Nanobody design against a Sphingomonadales ACT domain-containing protein

The binder covers a helix and a neighbouring strand on an ACT domain-containing protein from Sphingomonadales. This surface mixes hydrophobic side chains with polar and charged ones.

Target sequence: MGRLASKGADRAEELTSFIVTVRDRDAIGSVALKLEALGIDVERVMKRTGVLGGRGPVRLLSKITALPGVKHAREERRYQLPPLHDSIPQ

Starting nanobody (VHH) sequence: EVQLVESGGGLVQPGGSLRLSCAASGFTFSRYDFAWYRQAPGKGRELVAGIDKDQDPVYADSVKGRFTISRDNAKNTLYLQMNSLRPEDTAVYYCAAIYISERVPIIDDHWGQGTLVTVSS

The two are predicted to dock like this:
């Protein structure tokens, strides 16, 4: 028998995808390490544009925004109903 | 061709110290960021400390003030000085070399085999 609530793990995490813009793209590796130290799973590093993508608990957004070297951080709006055509790259 | 070899693990009492080393070969050491990760039995892998190619370190909150990461680019070696060890530091410790490409947004990690640290009274 599985758990009756079935999704205790998803409640505990409330995971989201973050988009993080760094102040200095030459320091993007340092920012990525700082994100990992907070428990964010960094999935993409786009050094040319100074943008990082990662996953972690939504409650960490304020800590991410406060990190040295972070210019801006927001949730990626990945959890929306996926539009059929917008999810297919041109 | 890429090799990372960890050493320095062992059995130590609480409050003790260990120094881990990671000898690297097969790539241009100075172009990489490095990190120590650890994995306790039955748990996920977590970052312990990282250091970028400009020598800027970061630490997980659980080890701040107790652990020091450093790199010696002339010797192609990464270090982790671990002081004031606690039983919860017991884990296999892995050295990781992290490559970040400007052309491809992929983090390419290379890992050693790990070195066991046991902190037990």
């Amino acid at each position: 028998m599985g758990r009756l609530a079935s999704k205790g793990a998803d409640r505990a995490e409330e995971l989201t995808s973050f988009i993080v813009t760094v102040r200095d793209r030459d320091a993007i590796g340092s920012v990525a390490l700082k994100l990992e130290a907070l428990g964010i799973d960094v999935e993409r590093v786009m050094k040319r544009t100074g943008v990082l993508g990662g996953r972690g608990p939504v409650r960490l957004l304020s800590k991410i925004t406060a990190l040295p070297g972070v210019k801006h951080a927001r949730e990626e709006r990945r959890y929306q109903l996926p539009p059929l055509h917008d999810s297919i790259p041109q | 061709e890429v090799q990372l070899v960890e050493s320095g693990g062992g059995l130590v009492q609480p409050g003790g110290s260990l120094r881990l080393s990671c000898a690297a070969s097969g790539f241009t050491f100075s172009r990489y960021d490095f990190a120590w990760y650890r994995q306790a039995p039955g748990k996920g892998r977590e970052l312990v400390a990282g250091i970028d190619k400009d020598q800027d370190p970061v630490y997980a909150d659980s080890v701040k003030g107790r652990f020091t990461i450093s790199r010696d680019n002339a010797k192609n070696t990464l270090y982790l000085q671990m002081n004031s060890l606690r039983p919860e530091d017991t884990a296999v410790y892995y050295c990781a070399a992290i490559y970040i490409s400007e052309r491809v947004p992929i983090i390419d990690d290379h890992w050693g085999q790990g070195t066991l640290v046991t902190v037990s009274s």

All structures and binding outcomes here are computed, not measured. Residues are numbered sequentially along each chain, not by an antibody scheme.

At the start, the binder's framework residues Tyr37 and Leu47, with Val58 in CDR2, meet the target helix at Leu33, Lys34, Glu36 and Ala37. CDR3 covers the target's Val42, Val45 and Met46 on the strand and Lys47 just beyond it. Each design is made from the best one so far, called the template.

1. With I98S, I100Y, P105E and I107F in place in CDR3, the binder is predicted to underperform the template by a wide margin. In the template, binder Ile100 and Ile107 rest on target Val45, Ile107 also meets target Val42, Pro105 lies against target Met46, and Ile98 grazes target Leu33. The variant cannot be placed reliably. Disrupted hydrophobic packing is a plausible cause, but no single change can be blamed.

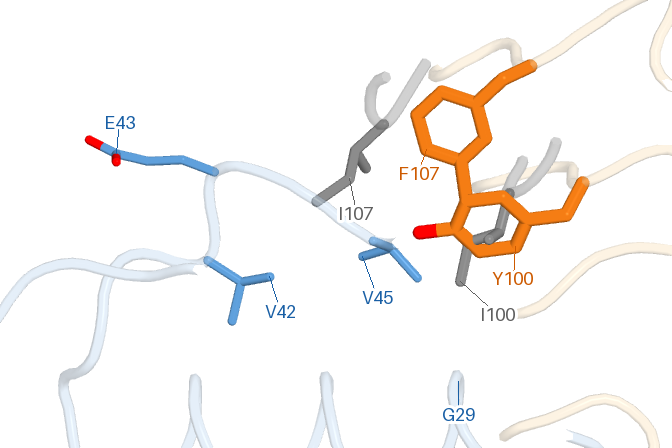
I107F and I100Y are laid onto the template's pose near target Val42 and Val45, with old side chains gray, new ones orange and target residues blue. Throughout, dashed lines are the polar contacts of just the one model drawn; the text follows the consensus of the predictions, so the two can differ.

2. So here's the deal with the D109H variant: it is predicted to bind the target far better. Neither aspartate nor histidine at this CDR3 position keeps a contact with the target. The gains appear in CDR2, where Asp52 hydrogen-bonds to target Ser30, Asp56 forms a salt bridge with target Lys34, and Val58 reaches target Ala37. The effect seems indirect, perhaps through how the loops settle. This design becomes the template.

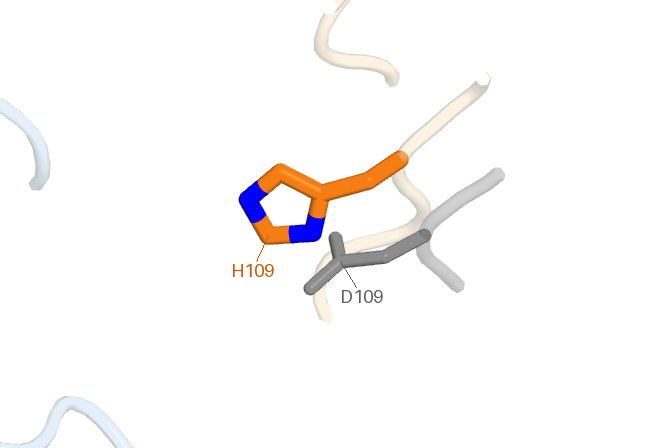
D109H is shown with no target residue near enough to draw.

3. Computed against the template, the combination of D33Q, G50S, V104S and P105T is strongly negative for binding. Beforehand, Asp33 in CDR1 and Gly50 in CDR2 only brush the target helix. In CDR3, Val104 grazes target Val45, and Pro105 shares a backbone hydrogen bond with that residue. No dependable pose emerges for the variant, so the contacts cannot say which change matters.

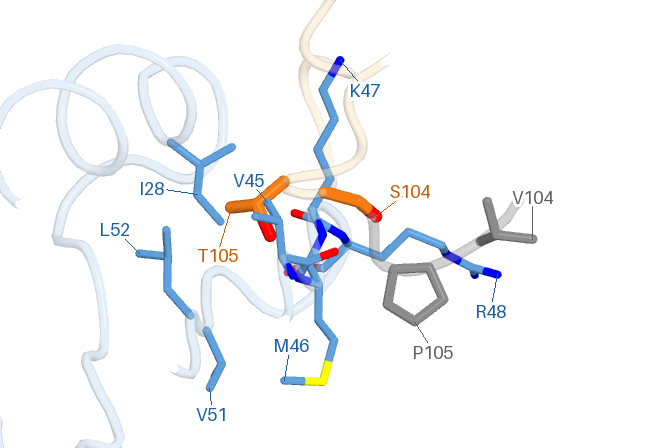
P105T and V104S are overlaid on the template's pose beside target Val45, Met46 and Lys47.

4. Carrying F34E and A35R in CDR1, I51T in CDR2 and I107T in CDR3, the binder is expected to fall far short of the template. The first three positions originally just skim target Leu33. Binder Arg35 now packs against it and forms a salt bridge with target Glu36, but Thr107 gives up the isoleucine's hold on target Val42 and Val45. The pose shifts, and the CDR2 contacts gained in design 2 disappear. A new salt bridge apparently cannot offset so much disruption.

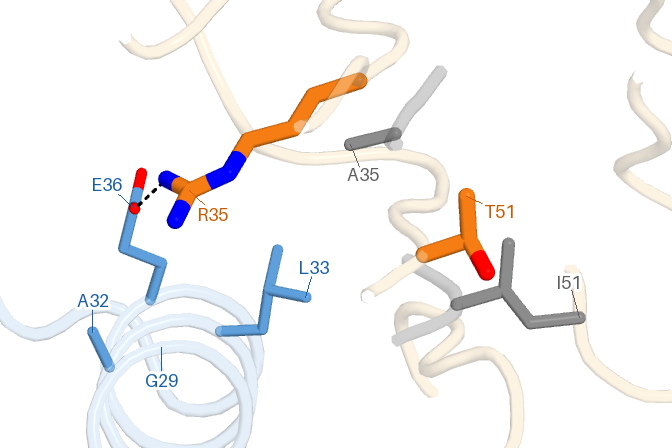
A35R and I51T are shown with target Ala32, Leu33 and Glu36.

5. The P105D variant, changed in CDR3, is predicted to bind the target better. Binder Asp105 keeps the backbone hydrogen bond to target Val45 and adds packing against target Met46, although binder Ile100 loses touch with target Lys47. Release from proline's rigid ring may let a short, polar residue sit more comfortably along the strand. The change is carried forward.

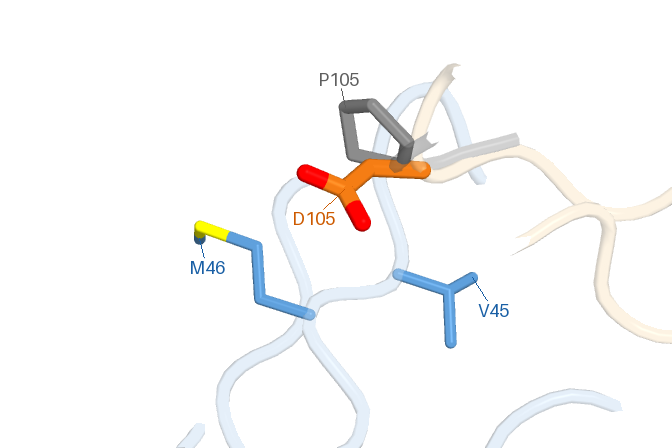
P105D is shown beside target Val45 and Met46.

6. For V104I versus the template, the computed outcome is flat. Neither side chain at this CDR3 position holds a lasting contact with the target, so the extra carbon probably has nothing to engage. The template keeps valine.

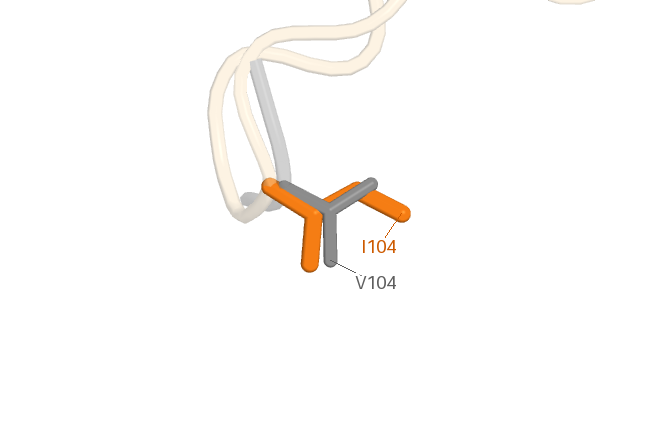
V104I appears with no target residue within drawing range.

7. With I106R in place in CDR3, the binder roughly matches the template in predicted binding. Isoleucine and arginine both merely skim target Glu43 and Val45, and the new positive charge forms no salt bridge with the glutamate. Being near an opposite charge does not guarantee a useful pairing. The change is not kept.

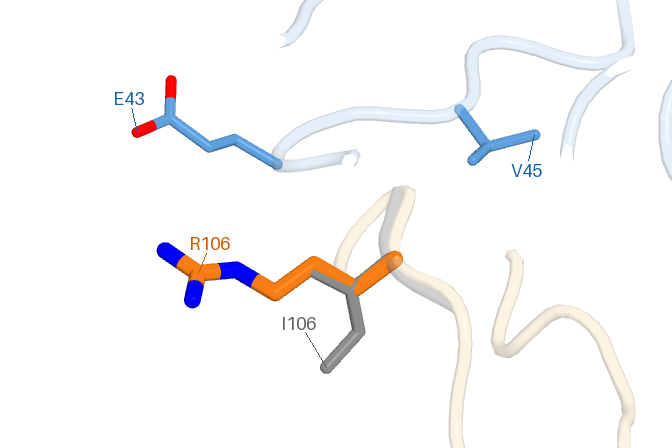
I106R is shown with target Glu43 and Val45.

8. The variant with D33Y, I51L, I98Y and D105E, spanning all three CDRs, is modelled to bind the target worse. Binder position 33 moves its packing from target Leu33 to Gly29, while Leu51 and Tyr98 keep their predecessors' contacts. Binder Glu105 retains the backbone bond but leaves target Met46. Elsewhere, the salt bridge to target Lys34 breaks, and binder Asp52 redirects its hydrogen bond to the backbone of target Ser30. Any of these shifts could contribute.

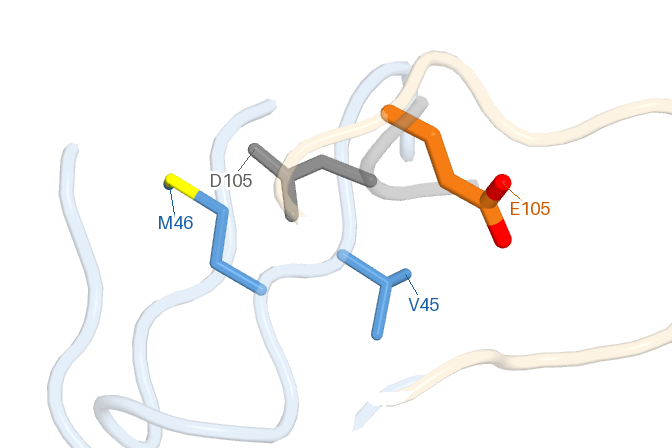
D105E is shown next to target Val45 and Met46.

9. Computed against the template, V58T in CDR2 is negative for binding. Valine packs against target Leu33, Lys34 and Ala37. Threonine, similar in shape but polar, lets go of that alanine and hydrogen-bonds to the lysine. Despite some new packing elsewhere, binder Asp33 leaves target Leu33 and binder Asp52 loses its bond to target Ser30, which may outweigh the gains.

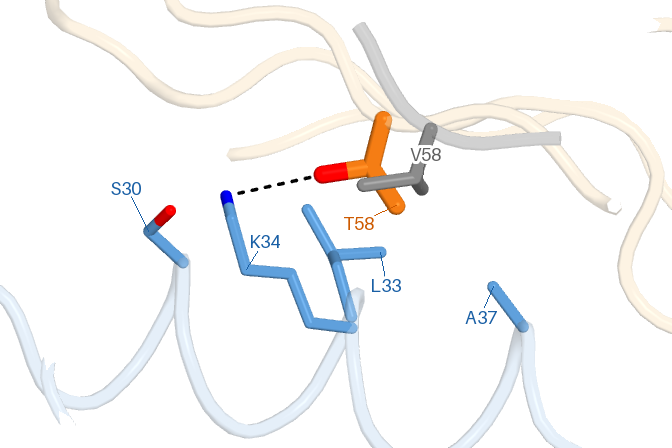
V58T is shown among target Ser30, Leu33, Lys34 and Ala37.

10. With D33I in CDR1, the binder is predicted to underperform the template badly. Isoleucine keeps the contact with target Leu33 and adds target Gly29, but CDR2 loses its hydrogen bond and packing at target Ser30 and its salt bridge to target Lys34. A branched hydrophobic side chain here may gain local packing at the cost of displacing the neighbouring loop.

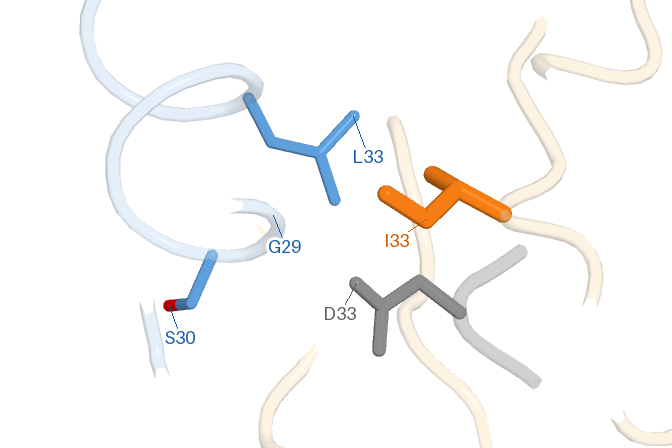
D33I is shown with target Gly29, Ser30 and Leu33.

11. Here's the deal with D52V and V58W in CDR2 plus I106K and I107V in CDR3: the variant is expected to bind far worse. It has no trustworthy pose, leaving only the old contacts as clues. Valine cannot reproduce the side-chain hydrogen bonding of binder Asp52, the partner of target Ser30, and tryptophan may crowd the helix where binder Val58 sits. Shortening binder Ile107 could loosen its fit on target Ala32 and Val45, whereas binder Ile106 has little contact to lose.

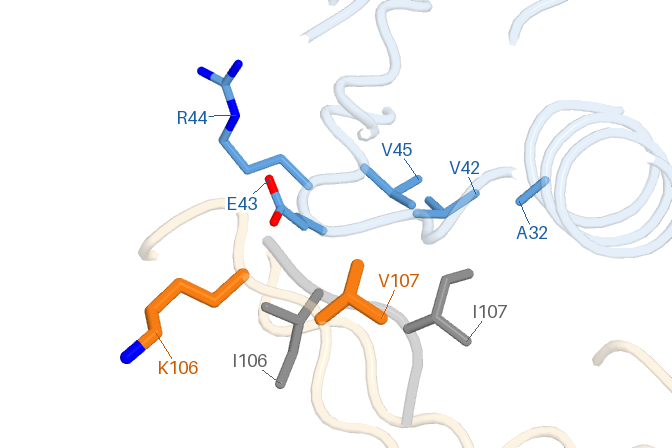
I107V and I106K are shown near target Ala32, Val42, Glu43 and Val45.

12. For D56R in CDR2 with I100L, D105E and I107V in CDR3, the computed outcome is negative. Binder Arg56 cannot keep the salt bridge to target Lys34, and Val107 holds target Val45 but no longer reaches target Ala32. Binder Leu100 and Glu105 preserve the earlier contacts. Other helix contacts also go, including the hydrogen bond to target Ser30, so the charge reversal cannot be singled out.

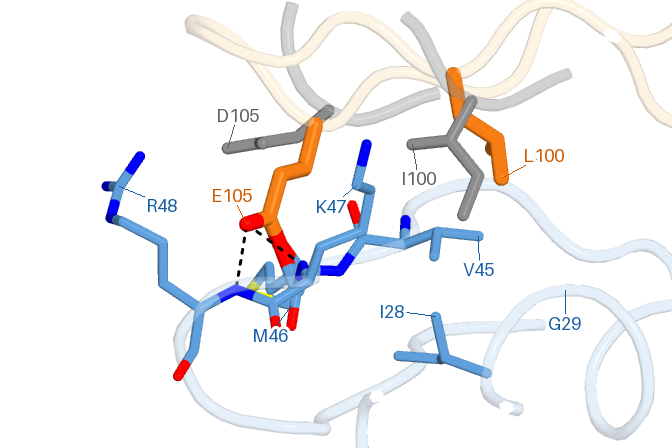
D105E and I100L are shown with target Val45, Met46 and Lys47.

13. With D33N, V58T, V104I and I107L in place, the binder is predicted to outperform the template. In CDR3, Leu107 adds target Val42 to the packing on target Ala32 and Val45, while Ile104 stays out of steady contact. Asn33 in CDR1 still meets target Leu33, and Thr58 in CDR2 packs only against target Lys34. Leucine's broader coverage is a tempting explanation, but it is not tested alone. All four changes enter the template, including V58T, which is unfavorable by itself in design 9.

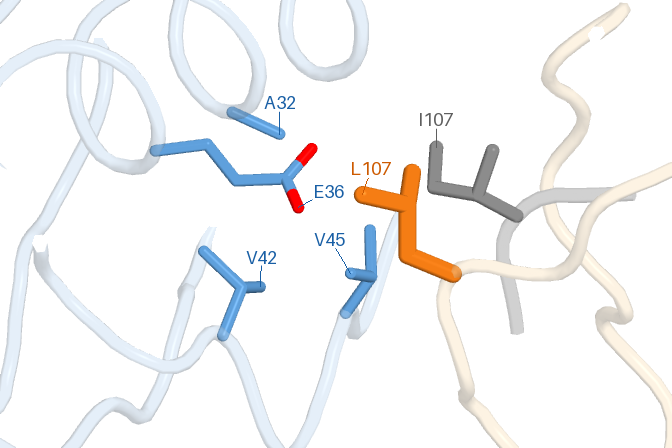
I107L is shown with target Ala32, Glu36, Val42 and Val45.

14. The D52G variant is predicted to bind the target worse. This CDR2 aspartate both packs against and hydrogen-bonds to target Ser30, which glycine hardly reaches. Binder Asn33 also slips off target Leu33. New packing by binder Ile98 and Ile100 does not appear to compensate, suggesting that the aspartate helps anchor the binder on the helix.

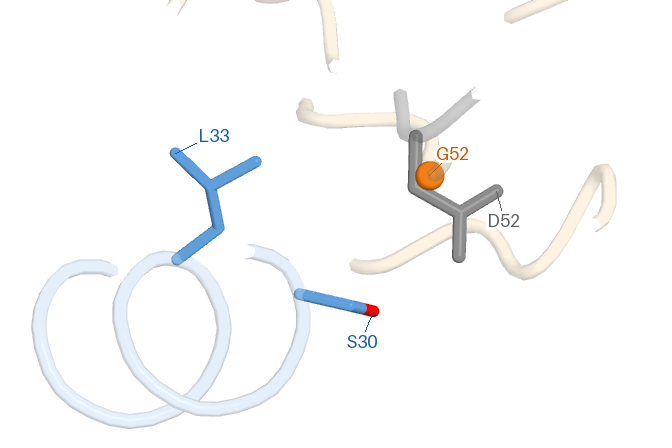
D52G is shown beside target Ser30 and Leu33.

15. Computed against the template, D105I in CDR3 is strongly negative for binding. The backbone bond to target Val45 survives, but packing on target Met46 passes from binder position 105 to Ile104. Binder Glu102 even gains salt bridges to target Arg25 and Lys47. These contacts do not explain so large a drop.

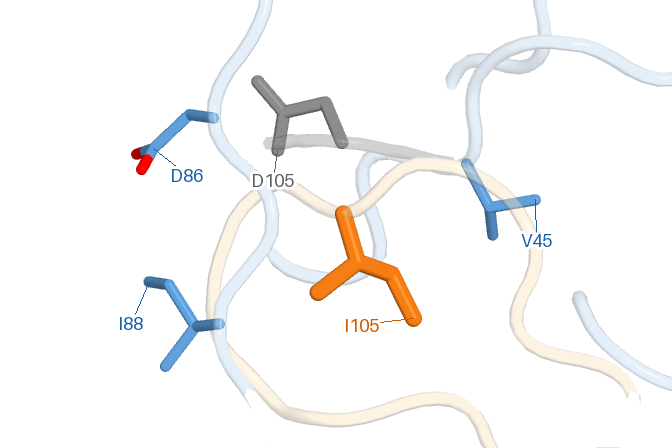
D105I is shown with target Val45, Asp86 and Ile88, with the template laid onto the variant's pose.

16. With D56S in CDR2, the binder is expected to perform about as well as the template. Serine loses the salt bridge to target Lys34, while binder Asp61 gains one to target Lys63. Either the original bridge contributes little or the new one compensates. The template stays as it is.

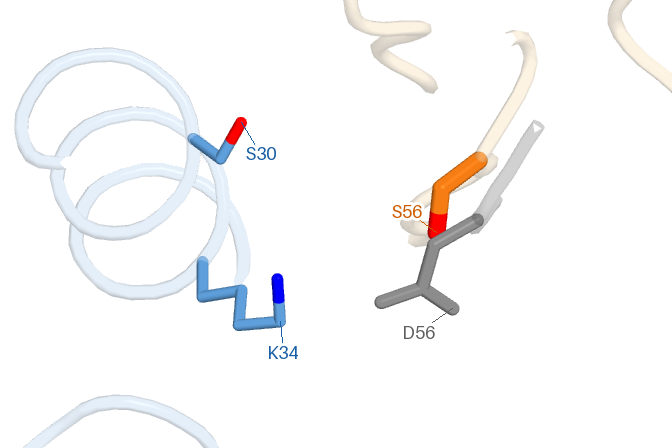
D56S is shown with target Ser30 and Lys34.

The best design overall is design 13, which carries D33N, V58T, V104I, P105D, I107L and D109H. It is predicted to bind far better than the starting nanobody, and its interface is modelled with confidence.

Final sequence: EVQLVESGGGLVQPGGSLRLSCAASGFTFSRYNFAWYRQAPGKGRELVAGIDKDQDPTYADSVKGRFTISRDNAKNTLYLQMNSLRPEDTAVYYCAAIYISERIDILDHHWGQGTLVTVSS

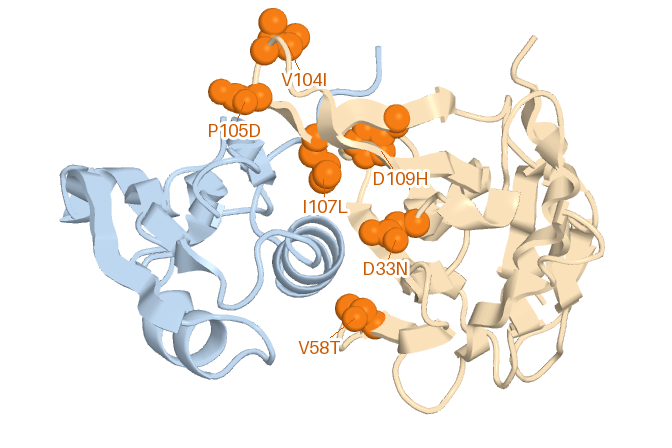
The whole final complex shows the target in pale blue and the binder in pale orange, with side chains that differ from the start as orange spheres.

Along the target strand, the predictions favor aliphatic packing beside a backbone hydrogen bond. Binder Ile100 covers target Val45, and Leu107 spans target Ala32, Val42 and Val45. Designs with smaller, polar or aromatic residues at binder position 107 all fare worse, though always alongside other changes. At binder position 105, which bonds to the backbone of target Val45 and rests on target Met46, aspartate is favored over proline and strongly over isoleucine.

Along the helix, the predictions favor compact polar side chains: binder Asp52 to hydrogen-bond with target Ser30, and asparagine or aspartate at binder position 33 against target Leu33. Framework Tyr37 and Leu47, never varied, cover target Glu36 and Ala37. Binder position 58 suits valine, with threonine succeeding only in combination. Away from direct contact, histidine is strongly favored over aspartate at binder position 109, while positions 56, 104 and 106 tolerate the single changes tried.

The predictions argue against isoleucine at binder positions 33 and 105, against removing the side chain at 52, and against accepting a new local contact that costs the binder its existing hold on the helix or strand.